# Side-chain swaps in a nanobody against CutA

The target was the bacterial divalent-cation tolerance protein CutA.

Target sequence: MDPLIVFCNFPDAASASTAAEAVVAAQLAACVNILPESSSVYRWEGKVVREREVPVLIKTTSDRYTALEARLRELNPAQVPEIIAVPVWSGLPAYLQWLAGSTRPVEKP

Starting nanobody, numbered sequentially: EVQLVESGGGVVQPGGSLRLSCVASRIRLGTPVMAWYRQTPGNQRDWLATIYIRGYLKYADSVKGRFTVSRDNAKNTVYLQMNSLRPEDTALYYCRDVTYDYWGQGTLVTVSS

The two are predicted to dock like this:
């Protein structure tokens, strides 16, 4: 299993906070950083448009990504939410070990 | 622990209307993301509609324009208003707290002449 940073944008801070709590509680992520509101600028229908979004940085592992993505799609009100992942190239060993331990699948007896 | 109790199911004629209720058994500090699903025998649960914290709404194409989800936070209740009902809407209807992944026990809706 490899450590990942998953980027996701939410339309508002309340939606971001609720999703962060849900995915951490389910051990789908070790940590979610909820960033200040940002402006997103992109081309749509031939025009440059601007939207306000709340970005989150989600620390997880590769074995949890598919389940995390599915939960984010359920919890994000956007029709096509931004959900992209990058591998962690390097990190503090104790932190990476904590991250891996915090994302173990929860099995109910 | 949250328990969800659906009610309002019953028998209705095609073209009729029905309003389902989903009551949470405990007072919550936050407003959860809530959803409605339905299930016919031998099939997986089908997603119908979701109501988000800030009031954003999503609907499955099969019910868009006929079903409306709403919320009364004072009563810890979510509603599903079902209009223009068809025989294919016959199913067991569930509410789900999507945020915390809790399910109700279901309420049966039968649409028949």
């Amino acid at each position: 299993m490899d450590p990942l940073i998953v980027f996701c944008n939410f339309p508002d801070a309340a939606s971001a906070s609720t999703a962060a709590e849900a995915v951490v509680a389910a051990q789908l992520a070790a940590c979610v950083n909820i960033l200040p509101e940002s402006s997103s600028v992109y081309r749509w229908e031939g025009k440059v448009v601007r939207e306000r979004e709340v970005p989150v940085l989600i620390k997880t592992t590769s074995d949890r990504y598919t389940a995390l993505e599915a939960r984010l799609r359920e919890l994000n009100p956007a029709q096509v939410p931004e959900i992209i992942a990058v591998p962690v190239w390097s990190g503090l060993p104790a932190y990476l070990q904590w991250l891996a331990g915090s994302t173990r699948p929860v099995e109910k007896p | 622990e949250v328990q969800l109790v659906e009610s309002g199911g019953g028998v209705v004629q095609p073209g009729g209307s029905l309003r389902l209720s989903c009551v949470a058994s405990r007072i919550r500090l936050g407003t959860p993301v809530m959803a409605w699903y339905r299930q016919t025998p031998g099939n997986q649960r089908d997603w119908l509609a979701t109501i988000y914290i800030r009031g954003y709404l999503k609907y499955a194409d099969s019910v868009k324009g006929r079903f409306t989800v709403s919320r009364d936070n004072a009563k810890n209740t979510v509603y599903l208003q079902m209009n223009s009902l068809r025989p294919e809407d016959t199913a067991l209807y569930y509410c789900r707290d999507v945020t915390y992944d809790y399910w109700g026990q279901g309420t049966l809706v039968t649409v028949s002449s």

All structures and binding outcomes were predicted by modelling the complexes, not measured.

## Valine 33 to tryptophan and tyrosine 52 to histidine

In the starting nanobody, the first incumbent, Val33 of CDR1 rested against target Leu75. Tyr52 of CDR2 lay across target Leu75, Asn76 and Pro77 and hydrogen-bonded to the Glu74 backbone. As a result of the two swaps, predicted affinity decreased sharply. No reliable pose emerged, so crowding by tryptophan and lost coverage with histidine both remained possible causes.

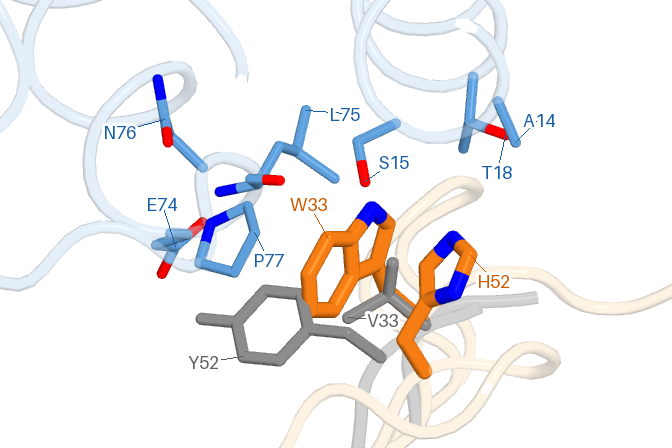
Swaps at 33 and 52, overlaid on the earlier pose near target Leu75 and Pro77, with old side chains gray, new ones orange and target residues blue. Throughout, dashed lines are the polar contacts of just the one model drawn; some don't hold up in repeat predictions, and the text doesn't count them.

## Threonine 99 to valine

Nanobody Thr99, in CDR3, touched target Thr18 and made a backbone hydrogen bond to Arg71. The valine variant outperformed the incumbent in predicted binding and replaced it.

Val99 kept the bond but left Thr18. Nanobody Lys58, already bonded to the target backbone at Asn76 and Ala78, now reached that of Arg73. Nanobody Val33, Ile53 and Arg54 eased away from target Leu75, Thr18 and Ala14, respectively. Exchanging a hydroxyl for a methyl may have let the binder settle differently.

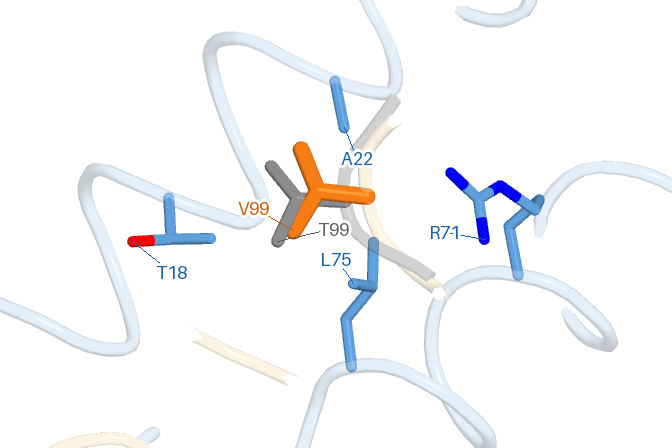
Threonine 99 to valine, beside target Thr18 and Arg71.

## Threonine 50 to lysine and arginine 54 to methionine

In CDR2, Thr50 only grazed target Glu74, as Arg54 did target Asp12 and Ala14. The doubly swapped variant was predicted to associate far less readily than the incumbent. It had no dependable pose. A long, charged lysine may have fitted poorly at 50, but its effect could not be separated from that of methionine.

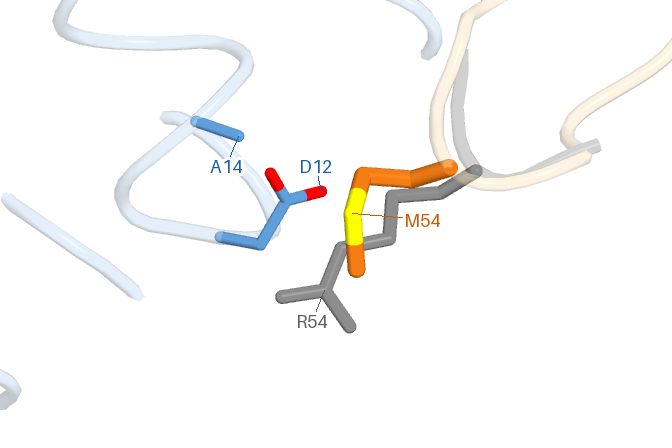
Arginine 54 to methionine, near target Asp12 and Ala14.

## Arginine 54 to histidine and arginine 96 to valine

Nanobody Arg54 skimmed target Asp12 and Ala14, while Arg96 of CDR3 formed a salt bridge with target Glu74, close to the like charge of Arg71. Given these swaps, the variant was expected to fall far short of the incumbent. Its placement was uncertain. Removing the salt bridge seemed likelier to matter than altering a marginal contact.

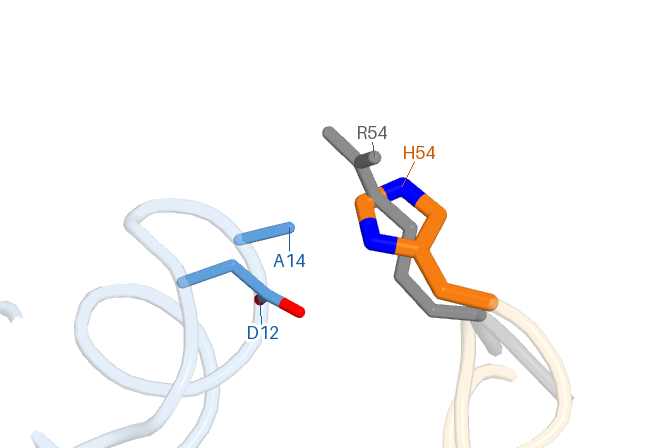
Arginine 54 to histidine, near target Asp12 and Ala14.

## Arginine 96 to valine

This variant changed only the nanobody arginine paired with target Glu74. With valine there, modelled association seemed to deteriorate severely, and again no trustworthy pose was found. This swap was therefore damaging even without His54. Any relief of repulsion from target Arg71 apparently counted for less than the lost salt bridge.

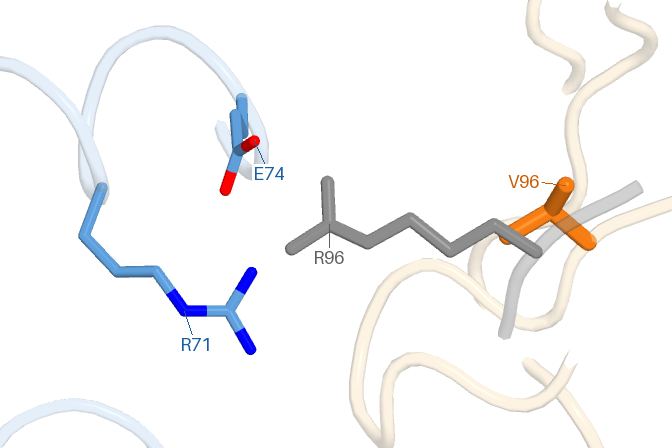
Arginine 96 to valine, with target Arg71 and Glu74.

## Tyrosine 52 to arginine and valine 98 to arginine

The incumbent's Tyr52 covered target Leu75 to Pro77 and bonded to the backbone of Glu74 and Asn76. Its Val98, in CDR3, leaned on target Glu74 and made a backbone hydrogen bond to Arg71. With both arginines in place, predicted binding fell steeply. The pose was unresolved; losing the aromatic ring or adding positive charge near target Arg71 could each have contributed.

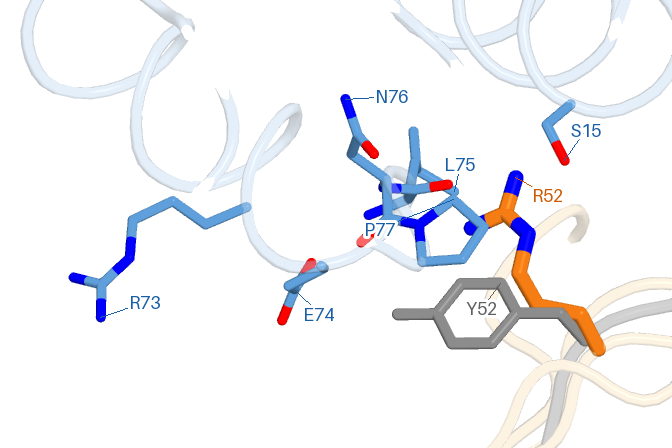
Tyrosine 52 to arginine, overlaid on the earlier pose beside target Glu74 to Pro77.

## Tyrosine 52 to serine

This swap removed the nanobody ring that covered target Leu75, Asn76 and Pro77. As a result, predicted affinity decreased. Ser52 made no lasting target contact, although nanobody Tyr56 now packed against target Asp12. Serine retained a hydroxyl but was presumably too short to reach the target backbone or cover the nonpolar side chains.

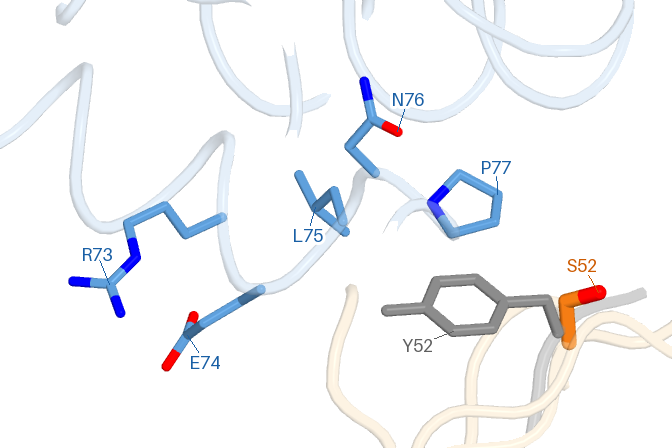
Tyrosine 52 to serine, facing target Leu75, Asn76 and Pro77.

## Arginine 96 to proline

Nanobody Arg96, the partner of target Glu74, was exchanged for proline. The variant greatly underperformed the incumbent in predicted binding and lacked a credible pose. Like valine, proline could not form the salt bridge, and it may also have strained the backbone at the base of CDR3.

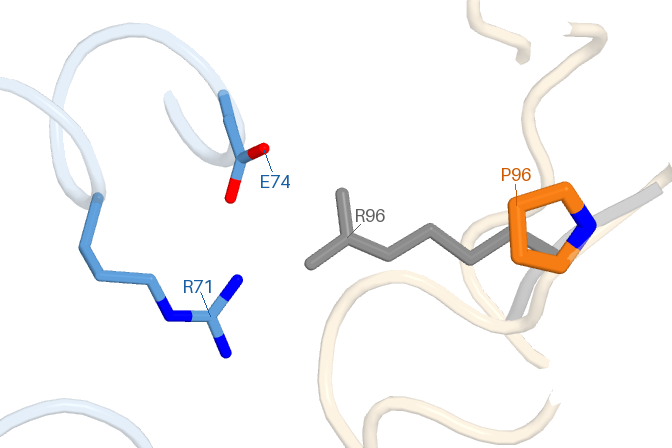
Arginine 96 to proline, overlaid on the earlier pose near target Arg71 and Glu74.

## Tyrosine 52 to glutamine and tyrosine 56 to arginine

Both CDR2 tyrosines touched target Pro77. Tyr52 also covered target Leu75 and Asn76, while Tyr56 met Pro11 and hydrogen-bonded to Asp12. The variant carrying both swaps was predicted to associate much less readily than the incumbent. It could not be placed with confidence, perhaps because flexible polar chains had replaced the flat rings against the target prolines.

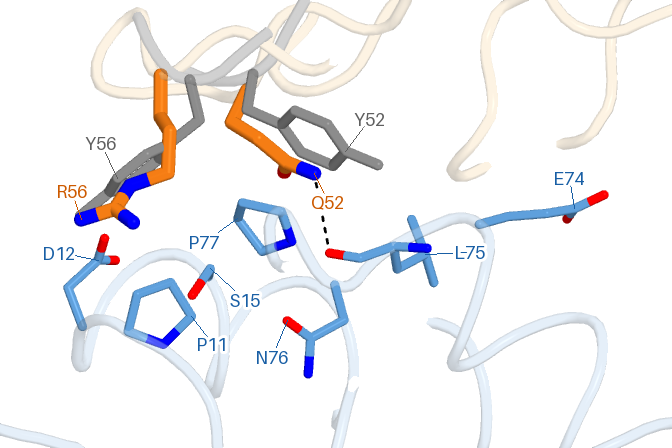
Swaps at 52 and 56, with target Pro11, Asp12, Leu75 and Pro77.

## Tyrosine 56 to arginine

Here only nanobody Tyr56, which contacted target Pro11, Asp12 and Pro77, was changed. Given arginine, the variant was expected to roughly equal the incumbent, which was retained.

Arg56 still packed against both prolines and replaced the hydrogen bond to Asp12 with a salt bridge. Position 56 thus appeared not to need a ring, and the preceding loss probably arose from Gln52 or from the combination.

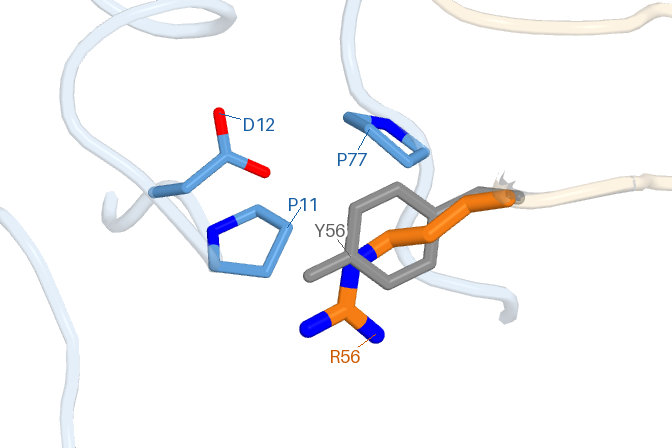
Tyrosine 56 to arginine, beside target Pro11, Asp12 and Pro77.

## Threonine 50 to asparagine and arginine 96 to lysine

Nanobody Thr50 brushed target Glu74, the salt-bridge partner of nanobody Arg96. With these swaps, modelled association seemed to deteriorate greatly. Asn50 gained a hydrogen bond to the Glu74 backbone, but Lys96 scarcely reached that residue. Positive charge alone may have been insufficient without arginine's length and broad guanidinium group, although Asn50 could have shared responsibility.

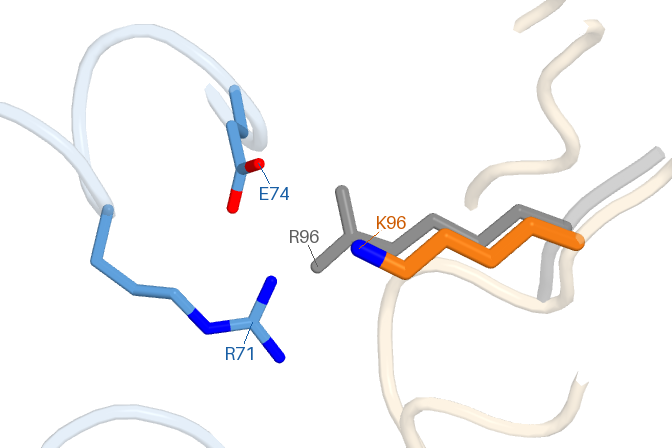
Arginine 96 to lysine, with target Arg71 and Glu74.

## Arginine 54 to glycine and valine 99 to threonine

Nanobody Arg54 lay in faint contact with target Asp12 and Ala14, and Val99 bonded through its backbone to target Arg71. With glycine and the original threonine in place, predicted binding fell.

Gly54 had no stable contact. Nanobody Thr99 and Ile53 returned to target Thr18, the Arg71 bond persisted, and nanobody Tyr56 lost its bond to target Asp12. The decline fitted the earlier preference for valine over threonine, though glycine may also have loosened CDR2.

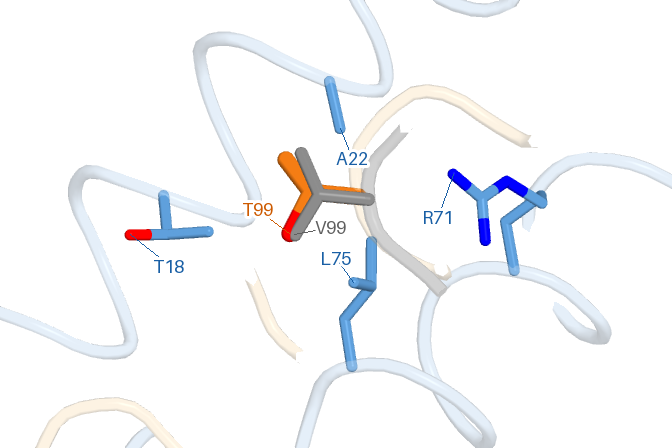
Valine 99 to threonine, beside target Thr18 and Arg71.

## Valine 99 to alanine

This swap shortened nanobody Val99, whose contact was a backbone hydrogen bond to target Arg71. As a result, predicted affinity held about steady, and valine was kept. Ala99 preserved the bond; nanobody Val33 regained target Leu75, while Tyr56 lost its bond to target Asp12. Side-chain bulk seemed to matter little, consistent with a main-chain contact.

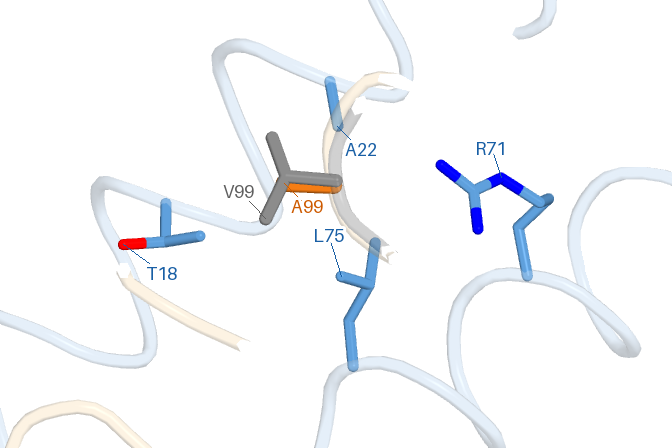
Valine 99 to alanine, near target Thr18 and Arg71.

## Glycine 30 to aspartate and arginine 54 to asparagine

Gly30 of CDR1 had no persistent target contact, and Arg54 of CDR2 only skirted target Asp12 and Ala14. The double variant outperformed the incumbent in predicted binding, and both swaps were carried forward.

Asn54 hydrogen-bonded to target Asp12, whereas Asp30 stayed clear of the target. The short amide may have met the carboxylate more easily than the long arginine had, but neither swap was tested alone.

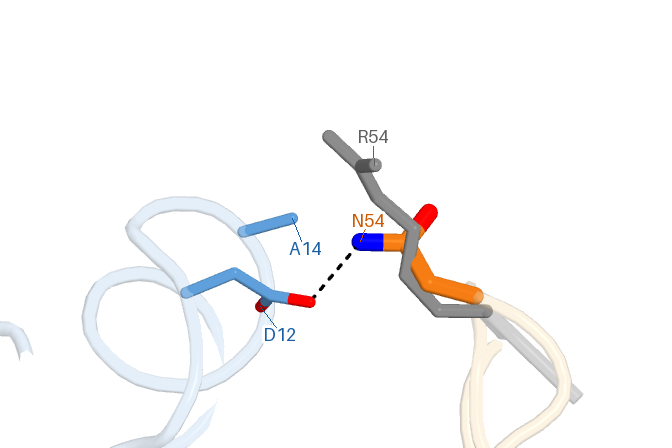
Arginine 54 to asparagine, near target Asp12 and Ala14.

## Tyrosine 52 to tryptophan and tyrosine 56 to histidine

Nanobody Tyr52 still covered target Leu75 to Pro77 and bonded to the Glu74 and Asn76 backbone. Tyr56 now only packed against target Pro11 and Pro77. The variant with both swaps was predicted to associate more readily than the incumbent, and succeeded it.

Trp52 kept the packing without the hydrogen bonds. His56 contacted both prolines and bonded to target Asp12, and nanobody Val33 returned to target Leu75. Broader aromatic coverage and the restored Asp12 bond were both plausible contributors.

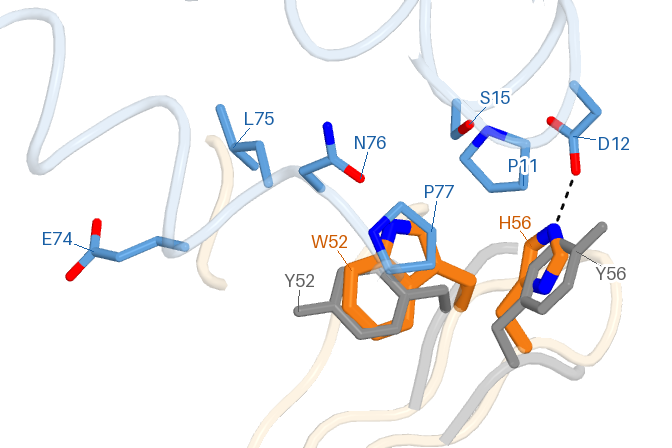
Tryptophan at 52 and histidine at 56, with target Pro11, Asp12, Leu75 and Pro77.

## Tryptophan 52 to valine and histidine 56 to lysine

Nanobody Trp52 spanned target Leu75 to Pro77, and His56 engaged Pro11, Asp12 and Pro77. Given valine and lysine, the variant was expected to fall far short of the incumbent. No convincing pose remained. Because another long cation had been tolerated at 56, the small valine was the likelier, though unproven, cause.

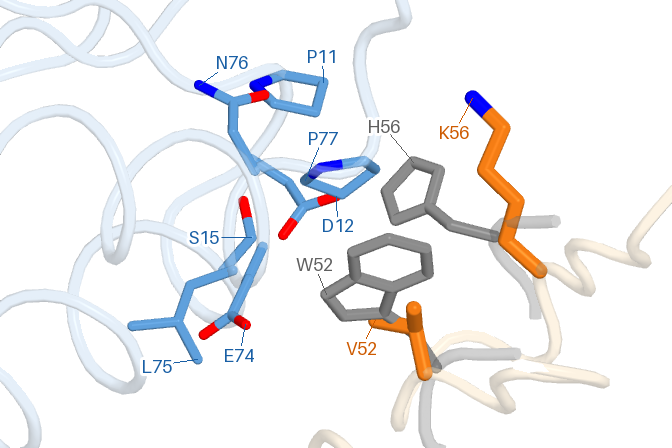
Valine at 52 and lysine at 56, with target Pro11, Asp12, Leu75 and Pro77.

## Tryptophan 52 to leucine and histidine 56 to glycine

The same nanobody rings, which flanked target Pro77, were replaced again. With leucine and glycine, modelled association seemed to deteriorate drastically, and the pose was indeterminate. Leucine offered a nonpolar surface but no flat face, while glycine had no side chain for target Pro11 or Asp12. Either deficit might have sufficed.

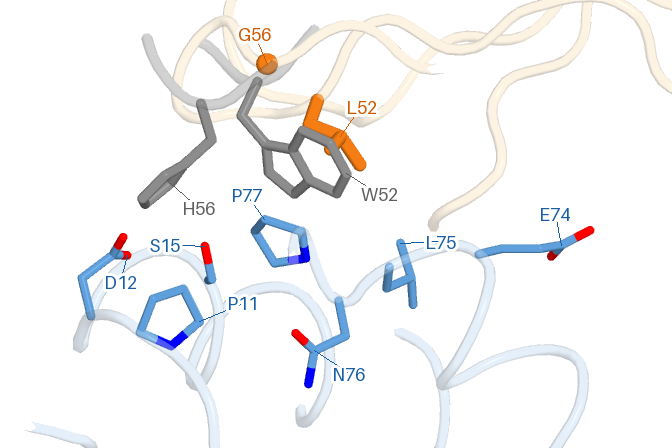
Leucine at 52 and glycine at 56, with target Pro11, Asp12, Leu75 and Pro77.

## Lysine 58 to histidine and arginine 96 to tyrosine

Nanobody Lys58 hydrogen-bonded to the target backbone at Arg73, Asn76 and Ala78, and Arg96 paired with target Glu74. With both swaps in place, predicted binding fell sharply, leaving no reliable pose. Losing Arg96 could have explained this, so the cost of exchanging lysine's amine for a shorter ring remained unknown.

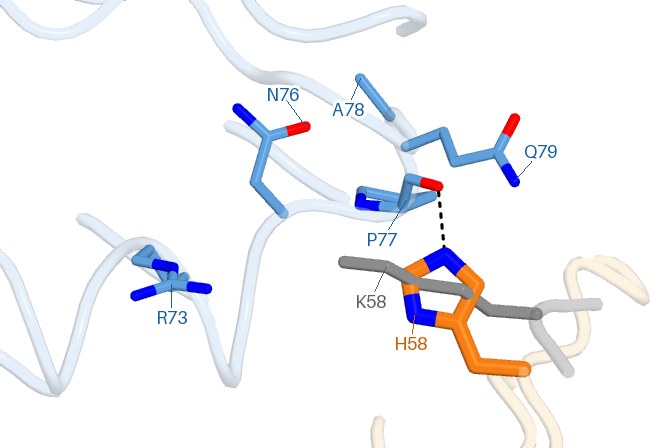
Lysine 58 to histidine, near target Arg73, Asn76 and Ala78.

## The final design and the target's preferences

The best design carried Asp30, Trp52, Asn54, His56 and Val99. It was predicted to bind far better than the starting nanobody, with a confidently modelled interface.

Final sequence: EVQLVESGGGVVQPGGSLRLSCVASRIRLDTPVMAWYRQTPGNQRDWLATIWINGHLKYADSVKGRFTVSRDNAKNTVYLQMNSLRPEDTALYYCRDVVYDYWGQGTLVTVSS

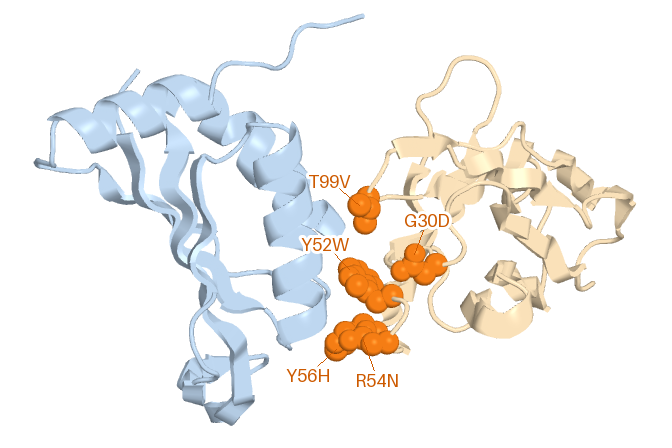
The final complex, with the target pale blue, the nanobody pale orange and side chains that differ from the start as orange spheres.

The predictions favored a large aromatic side chain at nanobody position 52, covering target Leu75, Asn76 and Pro77, with nanobody Val33 alongside on Leu75. They also favored arginine at 96, paired with target Glu74 despite the nearby Arg71. Every variant lacking either feature fared worse, including one with lysine at 96, although many carried a second swap.

Around target Asp12, the models favored hydrogen-bonding partners, namely nanobody Asn54 and His56. Position 56 also packed against target Pro11 and Pro77, and accepted arginine in place of tyrosine. Nanobody Lys58 donated hydrogen bonds to the target backbone, though its necessity was not tested separately. Nanobody positions 98 and 99 held target Arg71 through their main chain, with a small nonpolar residue preferred at 99.

The predictions argued against small or non-aromatic residues at 52, replacing Arg96, and restoring threonine at 99 for the sake of contact with target Thr18.